Interviewer: The target is a bacterial 5-hydroxyisourate hydrolase: MSGITTHVLDTAKGKPGKGIQVTLEKKSGNEYQRIGGGKTNDDGRLPGLLADDHELESGIYRISFDTGSYYKSEGLKCFYPEASIVFEIENPTEHFHVPLLISGYGYSTYRGS

The starting minibinder is: SAAARLKRARRAAAEYTKAIMYRVFGPENVQIVGGENGELKSVEDVKRAFKATVEFFKENVKDPEKRKLLLKLEKEALAFLDSQ

The two are predicted to dock like this:
């Protein structure tokens, strides 16, 4: 099981946010390096976000969601073409679930369990 | 009027959603960008979207006291929305 997972809900439809491109990065020096990604499945999840054998390290991470392309494909306007969440891992032995709630007017996140 | 009822419903759903996020998950674990969902065009749509959001939260709440708080807030919100 990967150490970082996500789940997307489209709050306007009340349905999973499927087919959303996600990019996971880790900060190294002054730059972010991509360490994972993919598109959310029909349930709004991305089990392959990070390889199962990836060893987490403490540090600063960024998870980004291409919400602009998602809404464009639906024929809808979106003020936030990208939803980006920066978070810090202090204990890499923990699991980090970072779900996303989206709409055309905003987005929000919380740390799951 | 129907417009006023919808505006109150959207605001209430947004405020209850924020209250759940802050009180159940903790403000230090929450980031919120943007405002209330103007895409919802009826009170029924507001109720449906709110219910889906609460079900999404429930997947991440195992602590019995936090789960009790979540259910209490859901009940209060739905009672208000049902009155609109």

Designer: Every structure and binding outcome here is computed rather than measured.

Interviewer: The first step is F56Y, on the binder's second helix. F56 rests against the target's H7, V8, L9, P99, L101 and Y110. How would you characterise the outcome?

Designer: Predicted binding is greatly impaired. Tyrosine hydrogen-bonds to the target's V8 backbone but leaves P99 and Y110, and binder E59 loses its bond to target H7. The hydroxyl probably displaces the ring in this largely nonpolar site.

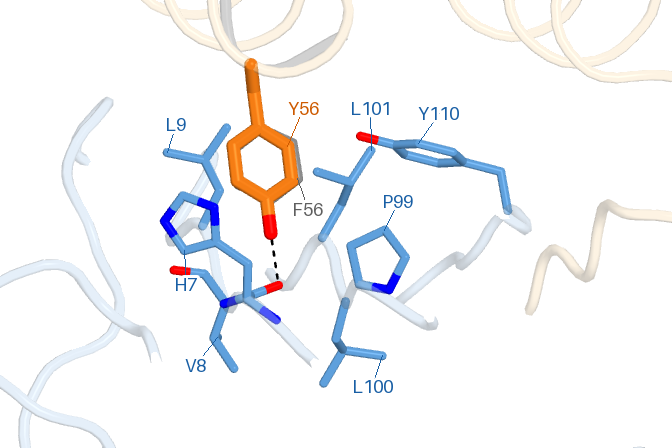
F56Y near target H7, V8, L9 and L101, with the old side chain gray, the new orange and target residues blue. Each close-up shows one of several predicted models, with close polar atoms joined by dashes; the description keeps to bonds found in a majority of the models.

Interviewer: Next come M21H and R48E together. In the binder's first helix, M21 touches target L101, S108, T109 and Y110; R48 has no steady partner. Worse or better?

Designer: Worse, by prediction. Histidine hydrogen-bonds to target S108 but lets go of L101 and T109, while E48 stays unengaged. A polar ring may suit this spot poorly, though either swap could be responsible.

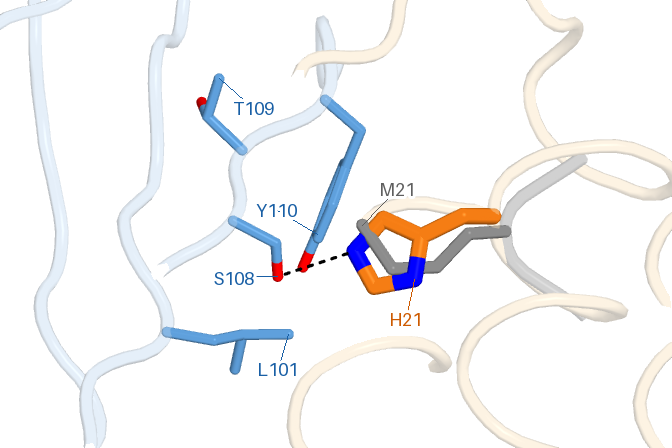
M21H beside target L101, S108, T109 and Y110.

Interviewer: Binder loop residue G34 only grazes target Y80, Y105 and G106. Is binding preserved with G34L?

Designer: No, it's predicted to fall sharply. Leucine makes the same faint contacts, and binder E39 comes away from target Y105. The loop may need glycine's small size or backbone freedom.

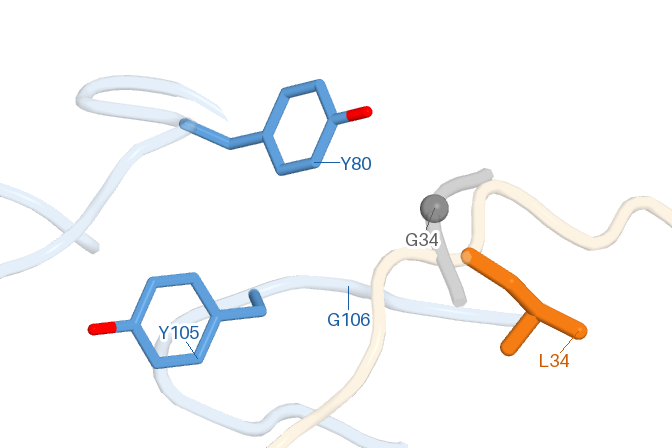
G34L near target Y80, Y105 and G106.

Interviewer: L40, in the same binder loop, leans on target A12. Which way does L40M push binding?

Designer: Nowhere much in the model. Methionine just brushes A12, suggesting this contact matters little. The starting design remains the running best.

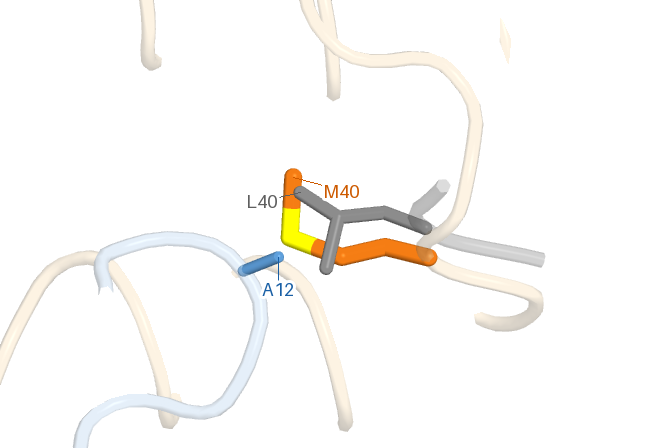
L40M beside target A12.

Interviewer: A49, on the binder's second helix, scarcely reaches target T11. Is A49S a help, a hindrance or neither?

Designer: A predicted help, and it joins the running best. Serine hydrogen-bonds to T11's backbone, apparently supplying a polar partner with little added bulk.

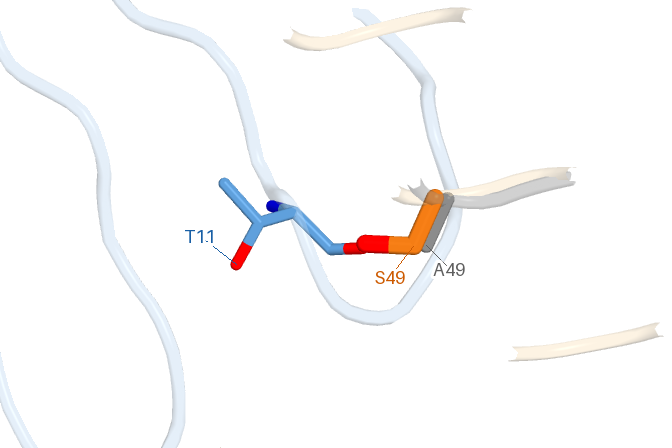
A49S beside target T11.

Interviewer: Back to binder F56 and its broad patch around target L9 and L101. Characterise F56L.

Designer: Impaired binding is predicted. Leucine holds only target H7 and L9, and new contacts elsewhere, including binder N37 with target S103, don't compensate. Phenylalanine seems to offer both the reach leucine lacks and a ring free of tyrosine's hydroxyl.

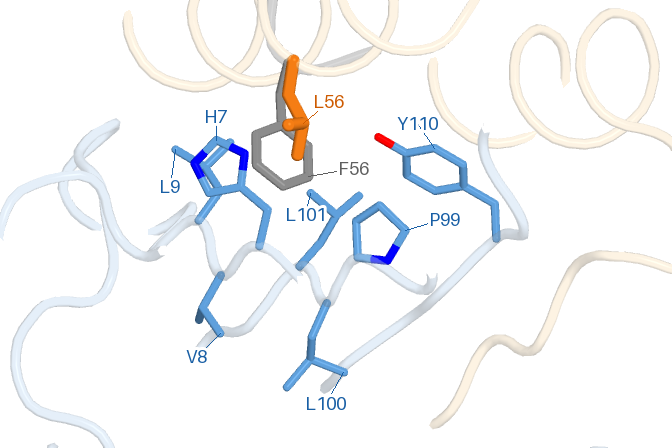
F56L among target H7, L9, P99, L101 and Y110.

Interviewer: Now F25Y with G35D. Binder F25, in the first helix, lies against target Y110; loop residue G35 pairs backbones with target Y105. Worse or better?

Designer: The prediction is worse. Both interactions survive, so the contacts don't explain it, and neither swap can be singled out.

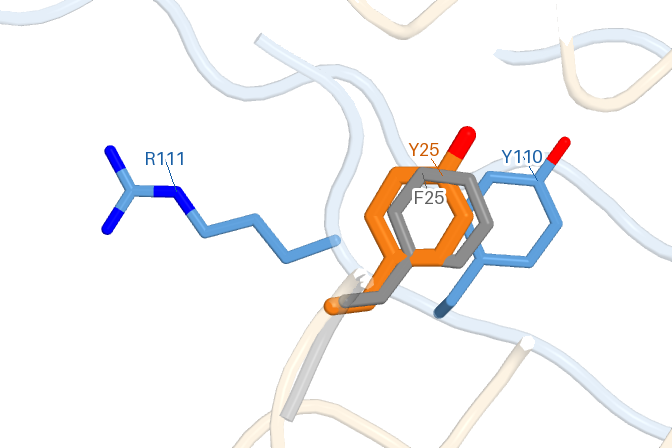
F25Y beside target Y110 and R111.

Interviewer: Take G35M with E59H. Binder G35 has that backbone bond, while E59, on the second helix, hydrogen-bonds to target H7 and forms a salt bridge with R45. Is binding preserved?

Designer: No, predicted binding is reduced. All those bonds go, as does one from binder N37 to target T11. M35 merely skims target S108, and H59 skims H7 and R45. Losing the charge or disturbing the loop could each account for it.

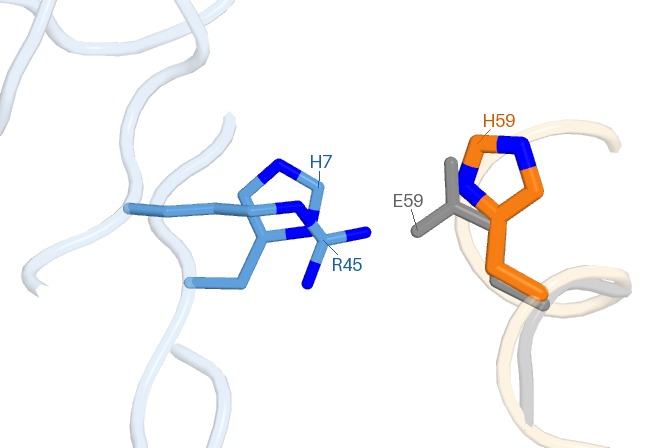
E59H near target H7 and R45.

Interviewer: V33, on the binder's strand, nestles against target Y80 and Y107 and pairs with Y107's backbone. In which direction does V33A move binding?

Designer: Downward, as modelled. Alanine keeps those contacts, and binder G34 even gains a bond to Y80. Valine probably covers the rings more fully and favors the strand shape.

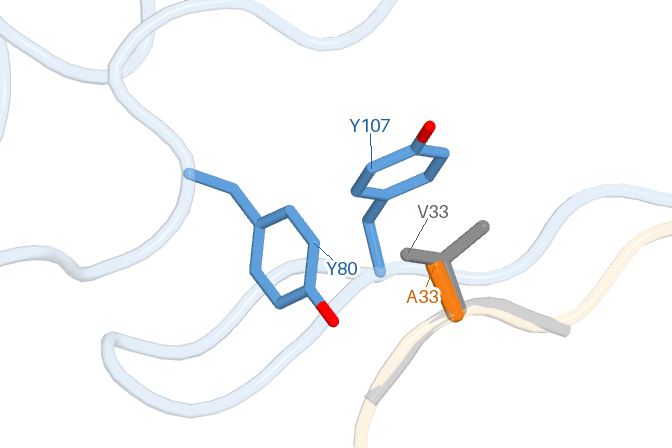
V33A beside target Y80 and Y107.

Interviewer: Binder E59 engages target H7 and R45. What's your verdict on E59D?

Designer: Neither help nor hindrance, by prediction. The shorter acid loses H7 but keeps the R45 salt bridge, so the H7 bond looks dispensable. The running best retains glutamate.

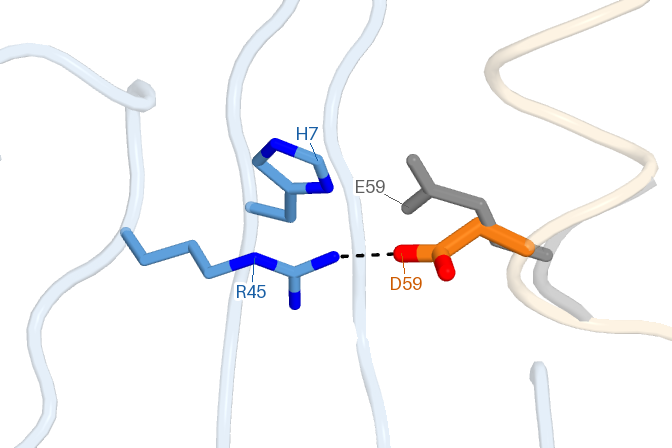
E59D near target H7 and R45.

Interviewer: G34L comes up again, now with S49 present. Binder G34 still sits lightly by target Y80, Y105 and G106. Characterise the outcome.

Designer: Severely impaired binding is predicted again. Leucine hardly meets Y105 and G106, and binder N37 loses its bond to target T11. Both attempts disturb another loop residue, suggesting that glycine preserves the loop's shape.

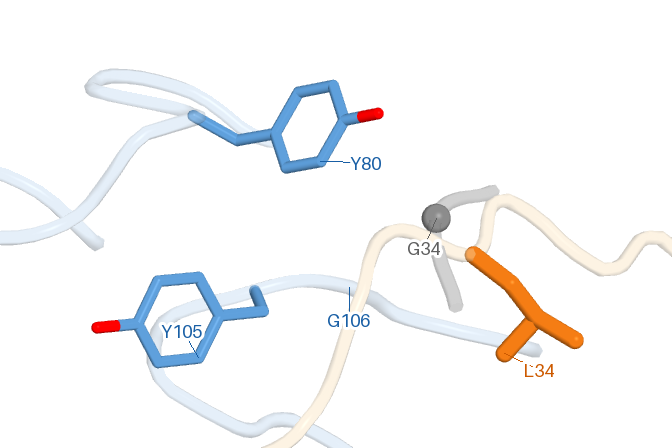
G34L with target Y80, Y105 and G106.

Interviewer: N60, on the binder's second helix, hydrogen-bonds to target H97 and Y110, touches G112, and bonds through its backbone to S113. Is N60D worse or better?

Designer: Better in the model, so it carries forward. Aspartate gives up H97, keeps the rest and adds a hydrogen bond to S113's backbone. A charged acceptor may hold the target's tail more securely.

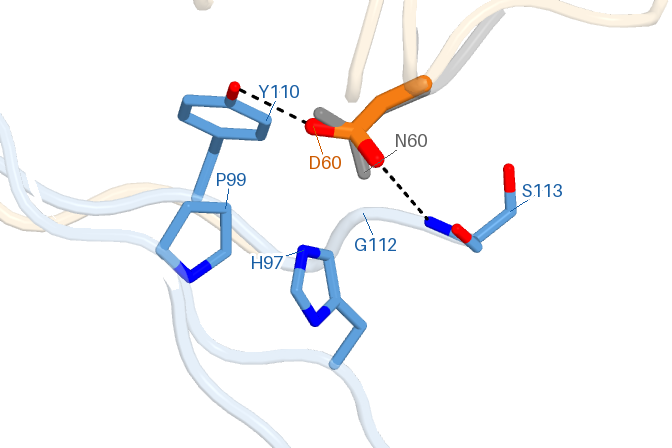
N60D among target H97, Y110, G112 and S113.

Interviewer: Binder F25 rests on target Y110. Does binding hold up with F25E?

Designer: No, it's expected to weaken. Glutamate still touches Y110, but binder M21 slips off target L101 and T109, and D60 loses its added bond. The nonpolar ring probably helps organise its neighbours.

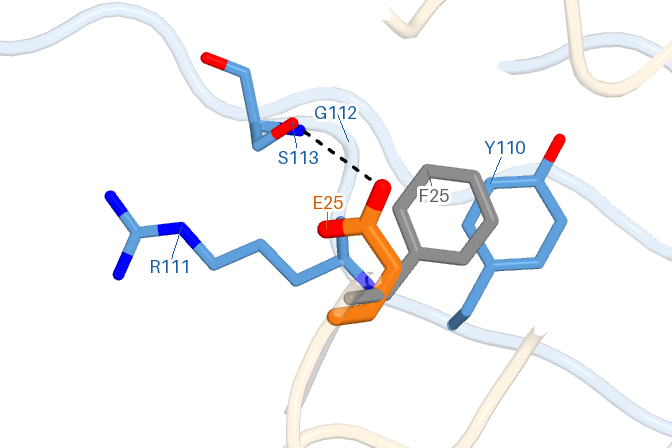
F25E beside target Y110 and R111.

Interviewer: F57, on the binder's second helix, meets target L101 and Y110. Where does F57M push binding?

Designer: Predicted binding stays about level. Methionine keeps Y110, though both it and binder M21 lose L101. A ring seems optional here, but the running best keeps F57.

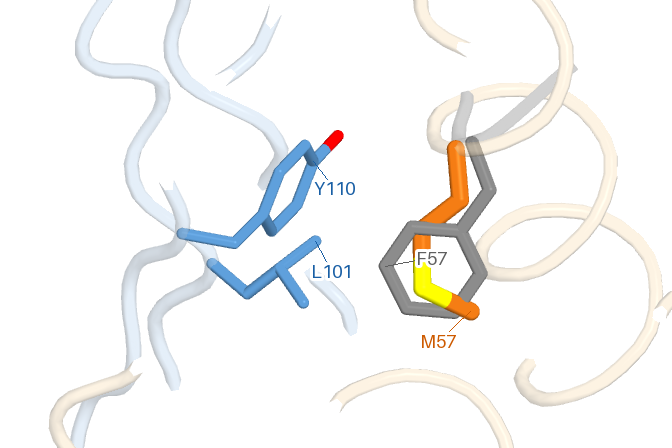
F57M near target L101 and Y110.

Interviewer: Binder M21 spans target L101 and S108 to Y110. Does M21L help, hinder or neither?

Designer: Neither, really, in the prediction, and it isn't kept. Leucine touches only Y110, and binder I32 leaves target S108. Perhaps a nonpolar side chain reaching Y110 is enough.

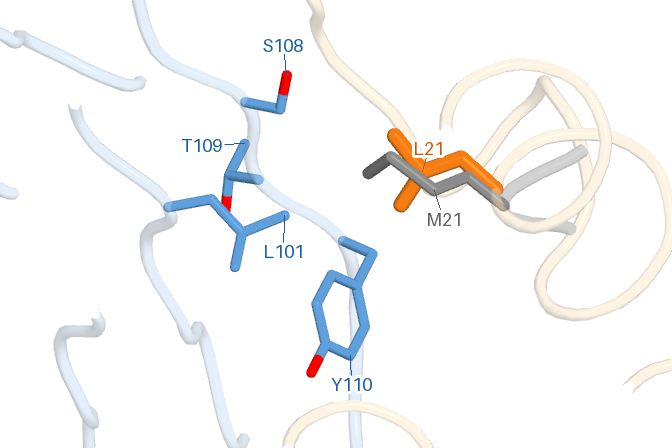
M21L near target L101, S108, T109 and Y110.

Interviewer: E36, in the binder loop, makes glancing contact with target Y105. How would you characterise E36I?

Designer: Essentially unchanged in the model, so E36 stays. Isoleucine finds no steady partner, and binder E39 detaches from target A12, S103 and G104. Those contacts apparently contribute little.

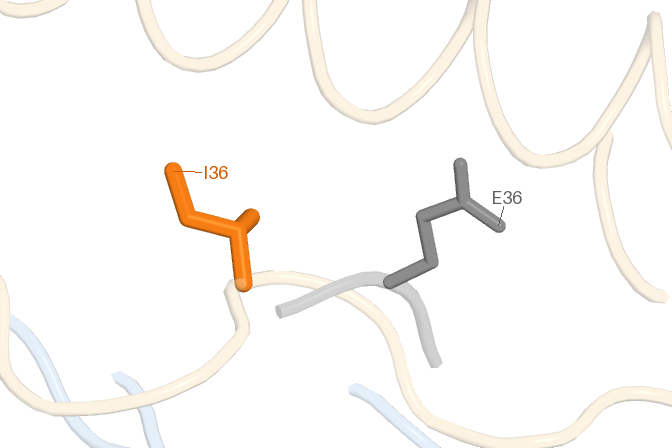
E36I with the old binder laid onto the new pose and no target residue close enough to draw.

Interviewer: Now T53I with R67F. Binder T53, on the second helix, touches target L101; R67, on the third, has no steady target contact. Worse or better?

Designer: Predicted to be better, and both enter the running best. Isoleucine reaches target L9 and T11 as well as L101, although binder M21 loses L101. F67 remains unengaged. Fuller nonpolar packing is a plausible reason, but neither swap is tested alone.

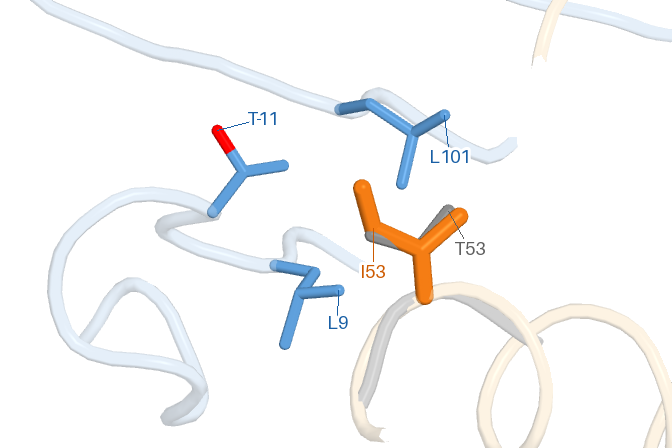
T53I among target L9, T11 and L101.

Interviewer: Binder F57 sits against target L101 and Y110. Is binding preserved with F57Y?

Designer: Yes, essentially preserved in the prediction, so F57 stays. Tyrosine keeps both contacts. Given methionine's similar result, this position appears more forgiving than 56.

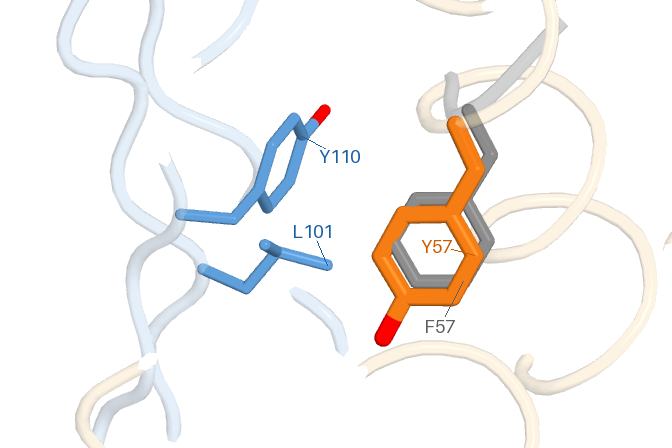
F57Y beside target L101 and Y110.

Interviewer: Which design is best overall?

Designer: The one carrying A49S, T53I, N60D and R67F, with a confidently modelled interface and far better predicted binding than the start: SAAARLKRARRAAAEYTKAIMYRVFGPENVQIVGGENGELKSVEDVKRSFKAIVEFFKEDVKDPEKFKLLLKLEKEALAFLDSQ

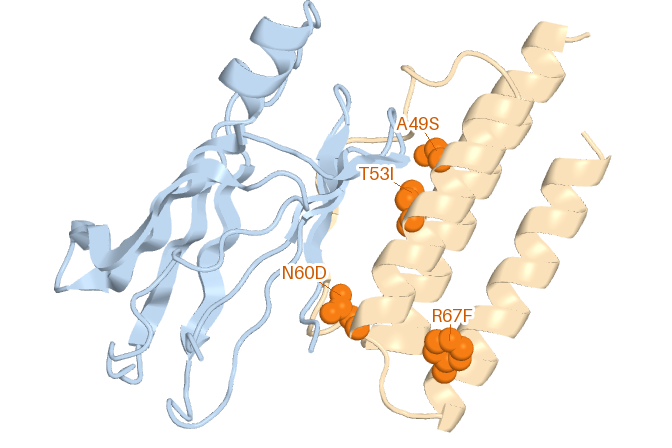
The final complex, with the target pale blue, the binder pale orange and side chains that differ from the start as orange spheres.

Interviewer: What does this target want from a binder?

Designer: The predictions favor a nonpolar centre over target L9, L101 and Y110, built from phenylalanine at binder positions 56 and 25 and perhaps isoleucine at 53. Positions 21 and 57 tolerate some other large hydrophobic residues. Alongside, the binder's strand pairs with the target's backbone, with valine at 33 against target Y80 and Y107, followed by glycine at 34.

Around that centre, they favor serine at binder 49 for target T11's backbone, aspartate at 60 for target Y110 and S113, and probably either acid at 59 for target R45.

They argue against tyrosine or leucine at binder 56, leucine at 34, alanine at 33 and glutamate at 25. Replacing G35 also looks risky, though it only ever changes alongside another swap.